The target is a DUF3892 domain-containing protein from an Opitutae bacterium, and the sequence used here may be just one domain of it. The binding site lies mostly on beta strands, with a helical edge, and mixes aromatic side chains with charged ones.

The target sequence is: MVRKINNEYYLNRAEAVSYILQAYHAKWCFARWSRDEVAFSYEDKGGERKRFLVPAYKTKSSKNVRVRKFDLDHFFSNED

The binder is a nanobody of 120 residues, and it starts as: EVQLVESGGGLVQAGGSLRLSCAASGFTFSDNIMTWYRQAPGKEREWVAAIDDEGNTNYADSVKGRFTISRDNSKNTVYLQMNSLKPEDTAVYYCNVGLYRGYRLSGDYWGQGTQVTVSS

Here is the predicted structure of the unmutated complex.
Amino acid sequence: MVRKINNEYYLNRAEAVSYILQAYHAKWCFARWSRDEVAFSYEDKGGERKRFLVPAYKTKSSKNVRVRKFDLDHFFSNED
Amino acid sequence: EVQLVESGGGLVQAGGSLRLSCAASGFTFSDNIMTWYRQAPGKEREWVAAIDDEGNTNYADSVKGRFTISRDNSKNTVYLQMNSLKPEDTAVYYCNVGLYRGYRLSGDYWGQGTQVTVSS
């Protein structure tokens, strides 16, 4: 489930992958999830293969890591 | 030298099944995302399925529920199990890998393809 904290949306692995597929029209997308950083590998709608990194955020109540929607949107705004 | 060799294509009746294989060499297979594409006559190449190094999978909507991608890292082989085949699945099927140095794509490699023909 997407979490909103201080007006920021935080996504788990499944939510982040789904978001990239749907909002940015990636043909496929995978994430390598770790405590310090998350790497995404995807193929854009034009067929180009790309990989990028975003910061990882820990939740208070679990060892589960999330990524900020903002960091995904920021990467994609610079892709052109 | 990177090599990808597809096999398992053939002629099959609608509703039938085929299993494609792609034997890989020349790179660390277990560390890389493997993909299947297909190209029908007169159409652009289309993505079919992908599997990452952890076994997570993605499928094109047109094949979800009918096709299954899998891998066997001990044999450096990726598979595509195709069930409930339809005439519109007729295409040359290609195995693919993109290799990275850091976050930059350093090579994009394709097999020669295997023909799948589905008759009505």

Numbering runs sequentially along each chain and follows no antibody scheme. All structures and binding effects here are computed estimates, which only experiments could confirm.

In the starting model, the target's Trp28 and Phe30 lie against binder residues from CDR1, CDR2 and the framework. CDR2 also forms salt bridges with the target's Arg13 and Arg32. CDR3 meets the target's Arg49, Arg51 and Leu53, while framework Tyr37 hydrogen-bonds to the target's Glu43 and Arg49. Each candidate is built on the best design so far, called the reference, and compared with it. All substitutions are in the binder.

The first candidate combines T35Q, A50L and D53T. Thr35 grazes the target's Trp28, Ala50 packs against its Trp28 and Phe30, and Asp53 forms the salt bridge with its Arg32. The candidate comes out behind in the prediction and is dropped. It has no reliable pose to inspect. Larger side chains at 35 and 50 may crowd the aromatic patch, but the three effects cannot be separated.

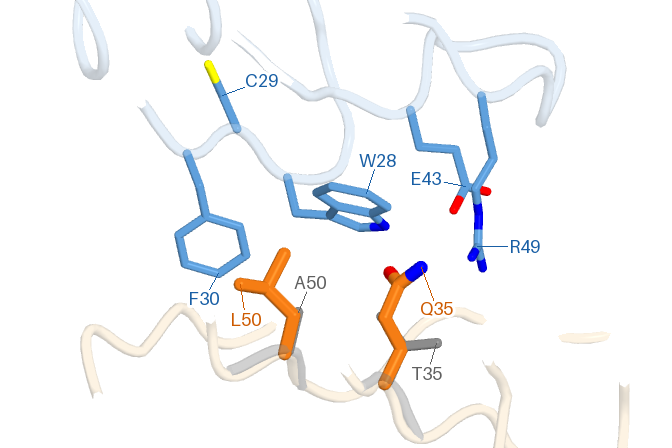
A50L and T35Q, laid onto the reference pose near target Trp28, Phe30 and Arg49, with old side chains gray, new ones orange and target residues blue. Only one of the repeated predictions is pictured each time, with dashes for its possible hydrogen bonds; the text goes by what most predictions agree on, which may be fewer bonds.

N58Q lengthens a CDR2 side chain that rests on the target's Trp28 and Phe30 and hydrogen-bonds to the backbone of its Cys29. The prediction puts this candidate ahead, making it the reference. Gln58 keeps all those contacts, and elsewhere the binder's Tyr100 gains packing against the target's Arg49. The extra methylene may let the amide reach the backbone more comfortably, though the contacts do not establish that.

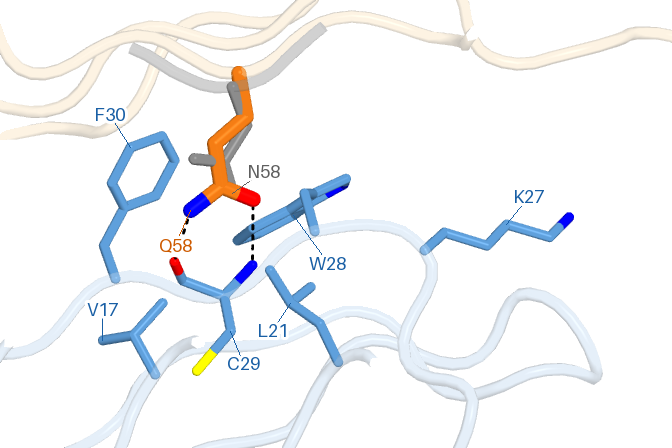
N58Q beside target Trp28, Cys29 and Phe30.

With D53W, the aspartate paired with the target's Arg32 becomes a large, uncharged aromatic residue. This comes out ahead in the prediction and is carried forward. Trp53 packs against the same arginine. An indole ring can lie along an arginine's aliphatic stem or its flat, charged end, which plausibly offers more here than a salt bridge competing with water.

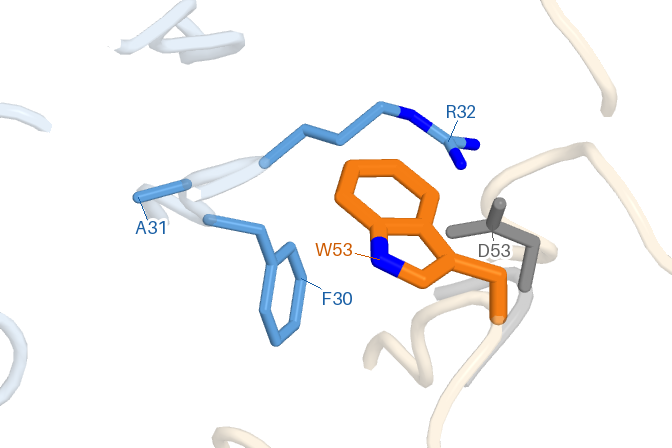
D53W with target Phe30, Ala31 and Arg32.

Next come D31S, D52L and Y100W together. Asp31 makes a backbone hydrogen bond with the target's Arg32, Asp52 lies against its Phe30, and Tyr100 against its Arg49 and Arg51. The result falls far behind in the prediction, so the reference stands. The complex cannot be modelled with confidence. Serine could in principle keep a backbone bond, which casts more suspicion on the other substitutions without convicting either.

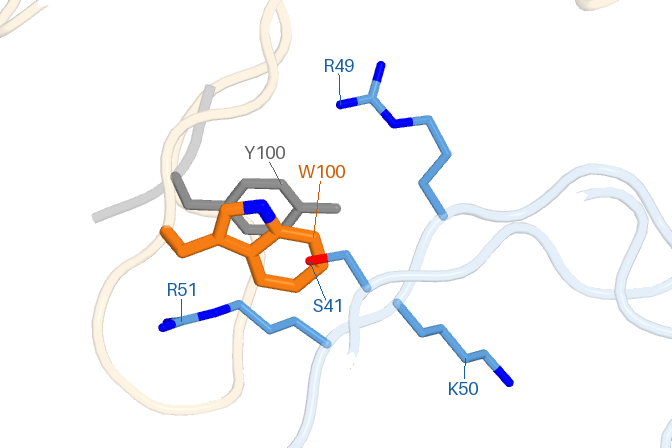
Y100W near target Arg49, Lys50 and Arg51.

V97F enlarges a CDR3 residue that only brushes the target's Arg49. In the prediction it comes out behind and is not kept. Phe97 finds no lasting contact with the target. The binder's Asp108 gains a salt bridge to that arginine, but its Tyr37 loses a hydrogen bond to it. The ring probably disturbs its neighbours while adding no interface of its own.

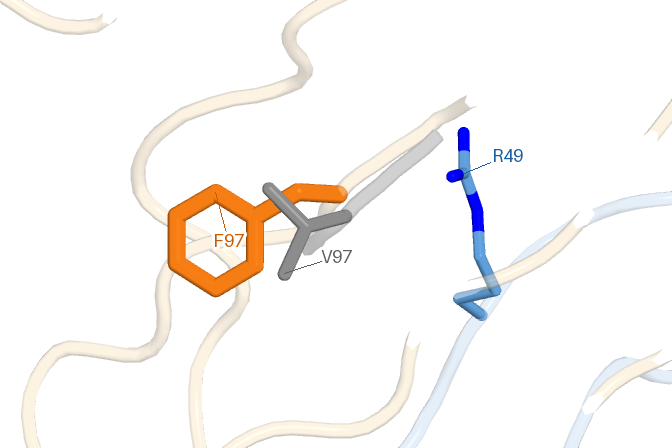
V97F and target Arg49.

N96L and Y100F both remove polar groups from CDR3. Asn96 hydrogen-bonds to the target's Arg49, and Tyr100 packs on its Arg49 and Arg51. The pair moves ahead in the prediction, and both substitutions enter the reference. Leu96 now packs against the target's Arg49, and Phe100 spans its Arg49, Lys50 and Arg51. The binder's Tyr103 also reaches the target's Phe52, and Asp108 forms a salt bridge with the target's Arg49. Arginine and lysine have long hydrocarbon stems, so covering these while pairing a charged tip is a likely benefit, although the credit belongs to the pair.

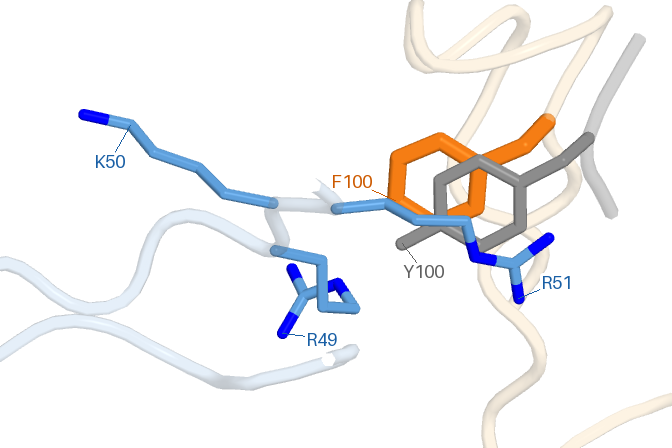
Y100F against target Arg49, Lys50 and Arg51.

N56Q extends a CDR2 residue that lies on the target's Phe30. It comes out level in the prediction, and Asn56 stays. Gln56 packs on the same ring and gains no new partner, suggesting that either amide length serves here.

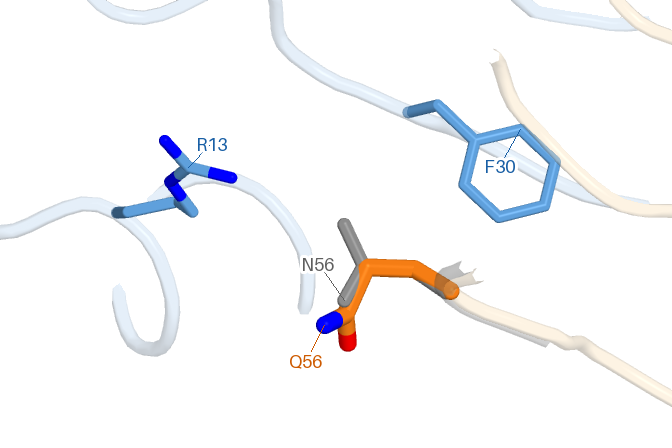
N56Q with target Arg13 and Phe30.

W53D and F100Y restore two starting residues, replacing the tryptophan on the target's Arg32 and the phenylalanine across its Arg49, Lys50 and Arg51. The prediction places this candidate far behind, and it is discarded. Asp53 recovers its salt bridge. Tyr100 hydrogen-bonds to the backbone of the target's Arg49 and Lys50 and packs on its Lys50 and Arg51. Extra polar contacts need not help, since each costs the loss of bound water. The result agrees with the earlier gain from Trp53, but leaves the share of position 100 unknown.

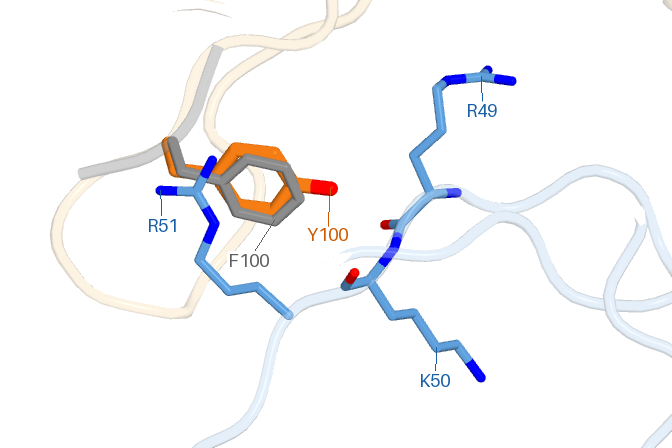
F100Y beside target Arg49, Lys50 and Arg51.

Another candidate pairs I51V with D108L. Ile51 is only marginally in contact with the target's Phe30, while Asp108 packs against its Arg49 and forms a salt bridge with it. This lands far behind in the prediction and is set aside. No dependable pose emerges. Losing the charge pair seems a likelier cause than trimming the isoleucine, though this candidate cannot distinguish them.

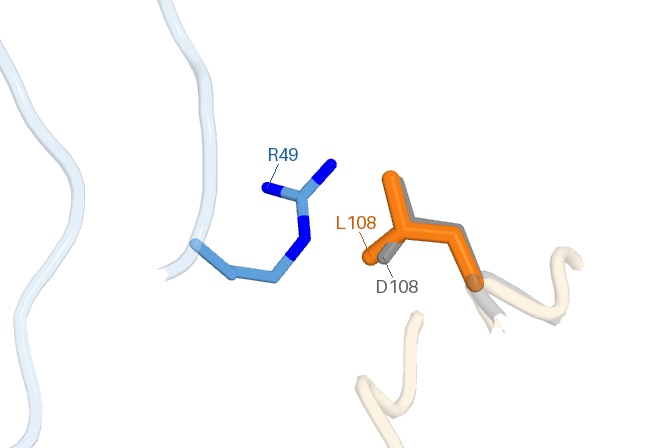
D108L, laid onto the reference pose, near target Arg49.

I33V shortens a CDR1 side chain that sits on the target's Trp28 and Phe30. The prediction has it about even with the reference, which keeps Ile33. Val33 still touches both rings, and the binder's Trp53 picks up contact with the target's Phe30. Either branched hydrophobic residue appears to fill this spot adequately.

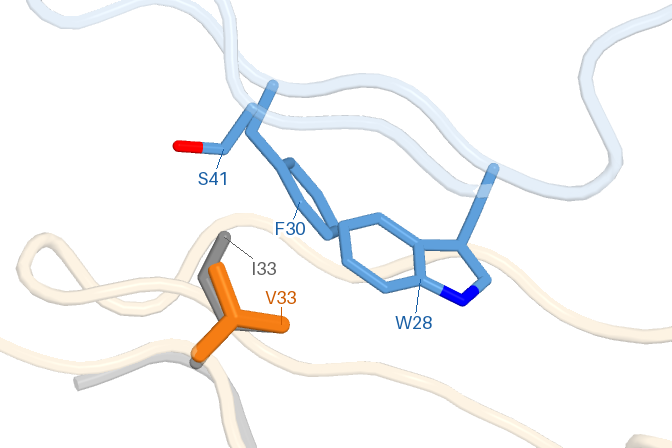
I33V against target Trp28 and Phe30.

D52Y, G102P and L105I arrive together. Asp52 packs on the target's Phe30, while Gly102 skims its Arg51 and Leu105 its Arg49. The candidate comes out far behind in the prediction and goes no further. Its placement on the target is too uncertain to read. Tyrosine may be too bulky at 52, or proline may restrict a CDR3 backbone that glycine leaves flexible.

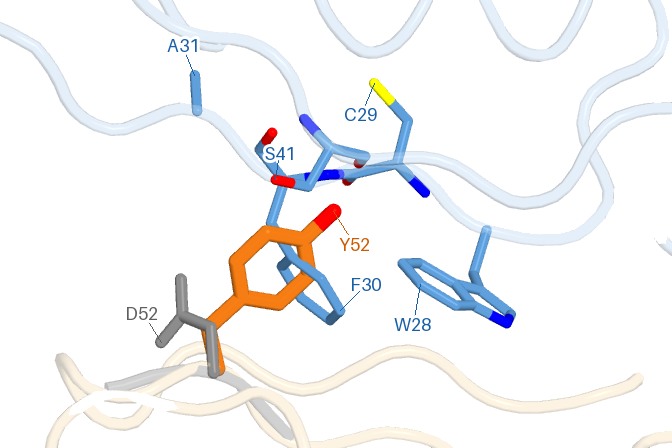
D52Y, laid onto the reference pose, near target Trp28, Phe30 and Ala31.

G98A, Y103I and S106L all fall in CDR3. Gly98 scarcely reaches the target's Arg49, Tyr103 packs on its Arg51, Phe52 and Leu53, and Ser106 has no steady partner. Together they come out ahead in the prediction, and all three are adopted. Ala98 now packs on the target's Arg49, while the binder's Phe100 loses that contact. Ile103 keeps the tyrosine's partners, and Leu106 still makes no stable contact. The new methyl group may fill a gap and stiffen the loop, but no single substitution can be credited.

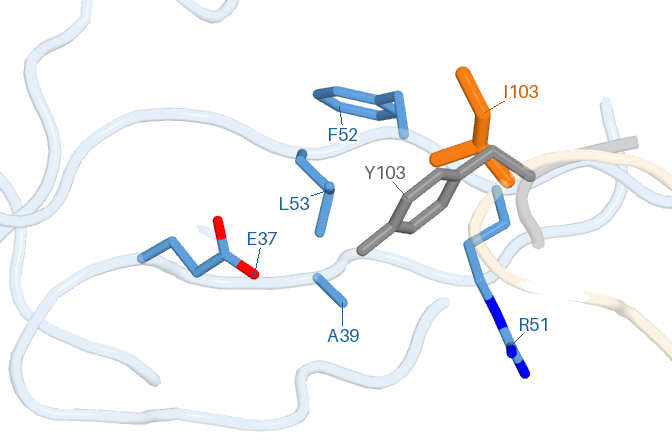
Y103I with target Arg51, Phe52 and Leu53.

D108G removes the side chain that forms a salt bridge with the target's Arg49. The prediction puts it far behind, and Asp108 is retained. This change alone leaves the model without a trustworthy pose, so Asp108 matters in this design. The lost charge pair is the likely reason, although glycine may also loosen the base of CDR3.

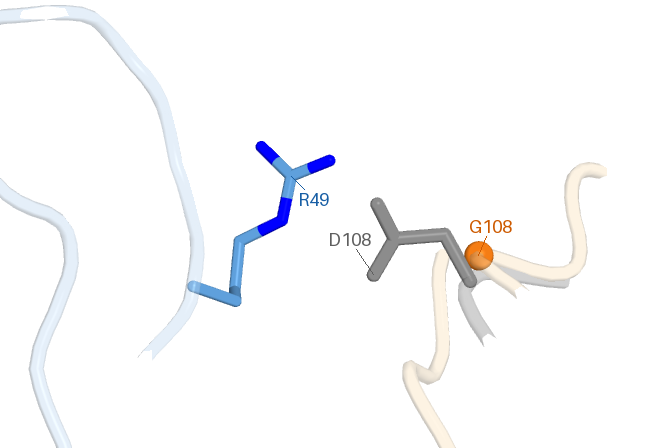
D108G, laid onto the reference pose, beside target Arg49.

The next set is L96D, F100L and D108N. Leu96 packs on the target's Arg49, Phe100 covers its Lys50 and Arg51, and Asp108 pairs with its Arg49. This candidate trails far behind in the prediction and is rejected. Asp96 takes over the salt bridge, but Asn108 only grazes that arginine, and Leu100 hardly meets the target's Ser41 and Arg51. The binder's Gly102 gains a backbone hydrogen bond to the target's Arg51, while Ile103 loses packing on the target's Arg51 and Phe52, and Tyr37 on its Glu43. Relocating the charge apparently cannot make up for so much lost packing.

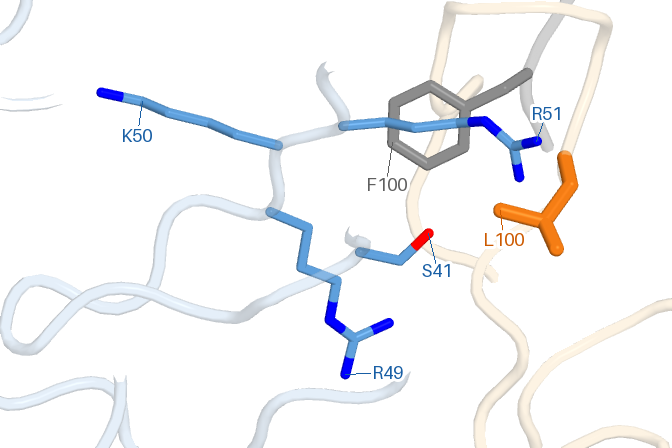
F100L near target Ser41, Arg49, Lys50 and Arg51.

Q58L, F100W and D108G touch both sides of the site. Gln58 packs on the target's Trp28 and Phe30 and bonds to its Cys29 backbone, Phe100 lies on its Lys50 and Arg51, and Asp108 pairs with its Arg49. Far behind in the prediction, the candidate leaves the reference unchanged. It yields no convincing pose. Leucine cannot make the glutamine's hydrogen bond, but D108G does this much damage alone, so little can be learned about the other two.

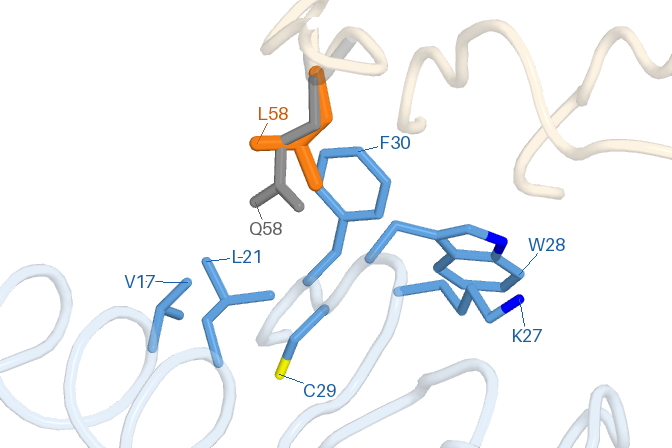
Q58L, laid onto the reference pose, near target Trp28, Cys29 and Phe30.

I51G and F100Q replace an isoleucine that brushes the target's Phe30 and the ring on its Lys50 and Arg51. The pair comes out behind in the prediction and is not adopted. Gly51 remains a marginal contact, while Gln100 hydrogen-bonds to the target's Ser41 and Arg51 and packs on the latter. The binder's Gly102 gains a backbone bond to that arginine, and Leu105 settles against the target's Lys50 and Arg51. These gains do not explain the decline, which may reflect the missing ring or poorer internal support for CDR2.

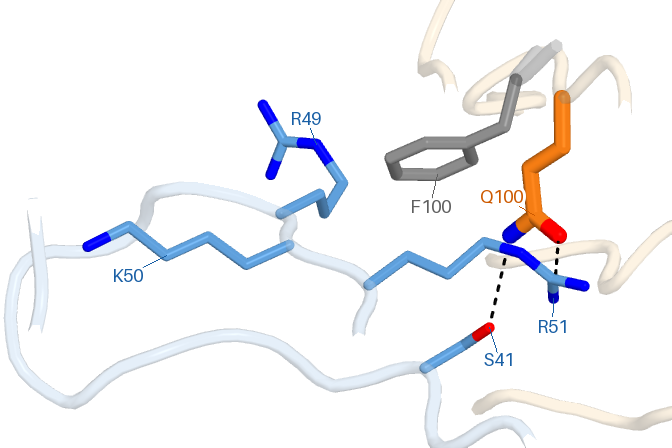
F100Q with target Ser41, Lys50 and Arg51.

D52V, T57L and G102W each introduce a hydrophobic side chain. Asp52 rests on the target's Phe30, Thr57 just reaches that ring, and Gly102 lightly touches the target's Arg51. In the prediction this falls far behind, so none is kept. Again the pose is unresolved. Every replacement of Asp52 has ended this way, hinting at a role in shaping CDR2, but each came with other substitutions.

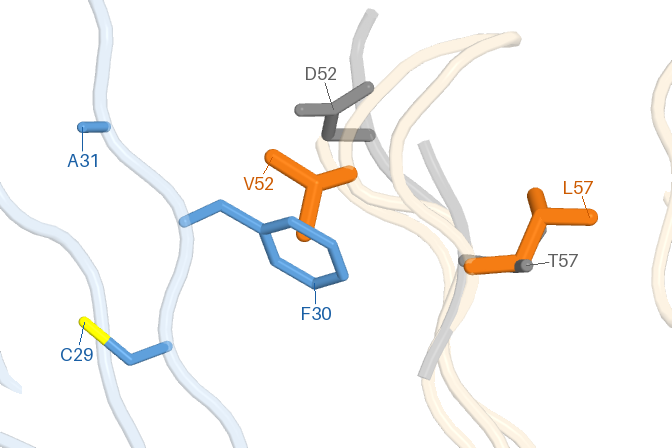
D52V and T57L, laid onto the reference pose, near target Cys29, Phe30 and Ala31.

L96V, A98R and F100H alter the residues covering the target's basic stretch, where Leu96 and Ala98 pack on Arg49 and Phe100 on Lys50 and Arg51. The combination comes out far behind in the prediction and is dropped. No credible pose is found. An arginine at 98 could crowd and repel the target's Arg49, while valine and histidine offer less hydrophobic surface, though these causes remain entangled.

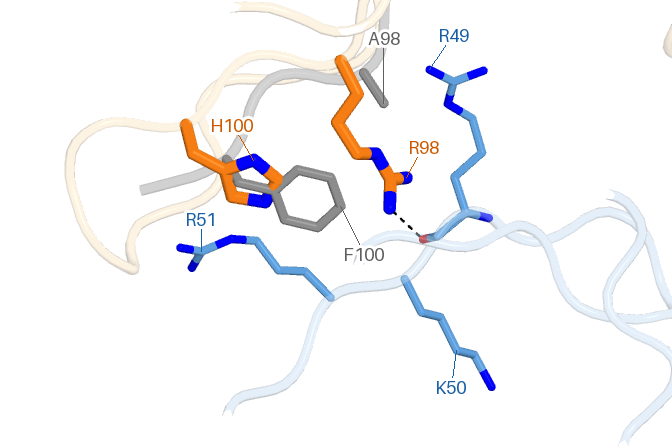
A98R and F100H near target Arg49, Lys50 and Arg51.

The best design overall carries D53W, N58Q, N96L, G98A, Y100F, Y103I and S106L. It comes out far ahead of the start in the prediction, with a confidently modelled interface.

Its sequence is: EVQLVESGGGLVQAGGSLRLSCAASGFTFSDNIMTWYRQAPGKEREWVAAIDWEGNTQYADSVKGRFTISRDNSKNTVYLQMNSLKPEDTAVYYCLVALFRGIRLLGDYWGQGTQVTVSS

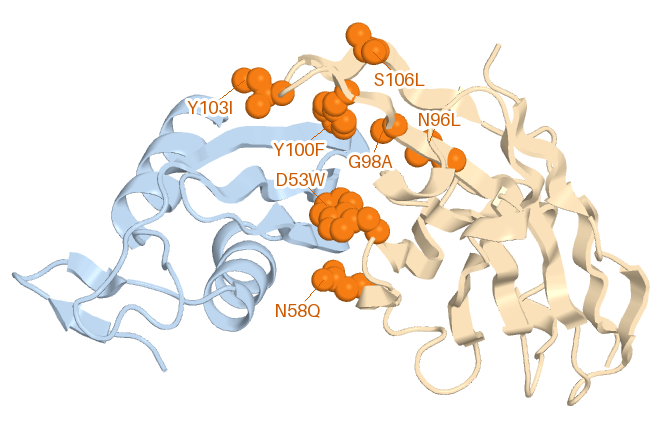
The final complex, with the target pale blue, the binder pale orange and side chains that differ from the start as orange spheres.

The predictions favor a binder that covers two patches on this target. Over the target's Trp28 and Phe30, they favor isoleucine or valine at 33 and either amide at 56, alongside the retained Trp47, Ala50 and Asp52. Glutamine at 58 is preferred to asparagine and still bonds to the target's Cys29 backbone. At the edge, tryptophan at 53 suits the target's Arg32 better than aspartate does, while the binder's Asp31 keeps its backbone bond to that arginine and Glu54 pairs with the target's Arg13.

Along the target's Arg49 to Leu53, the favored arrangement is nonpolar packing from Leu96, Ala98, Phe100 and Ile103, whose contributions were tested only in combinations. It is supported by Asp108, paired with the target's Arg49, and by Tyr37, bonded to the target's Glu43 and Arg49. The predictions argue most directly against removing the side chain of Asp108 or placing a bulky ring at 97. More tentatively, they discourage replacing Asp52 or Gly102, enlarging Ala50, putting a positive charge at 98, and exchanging Phe100 for a polar residue simply to gain hydrogen bonds.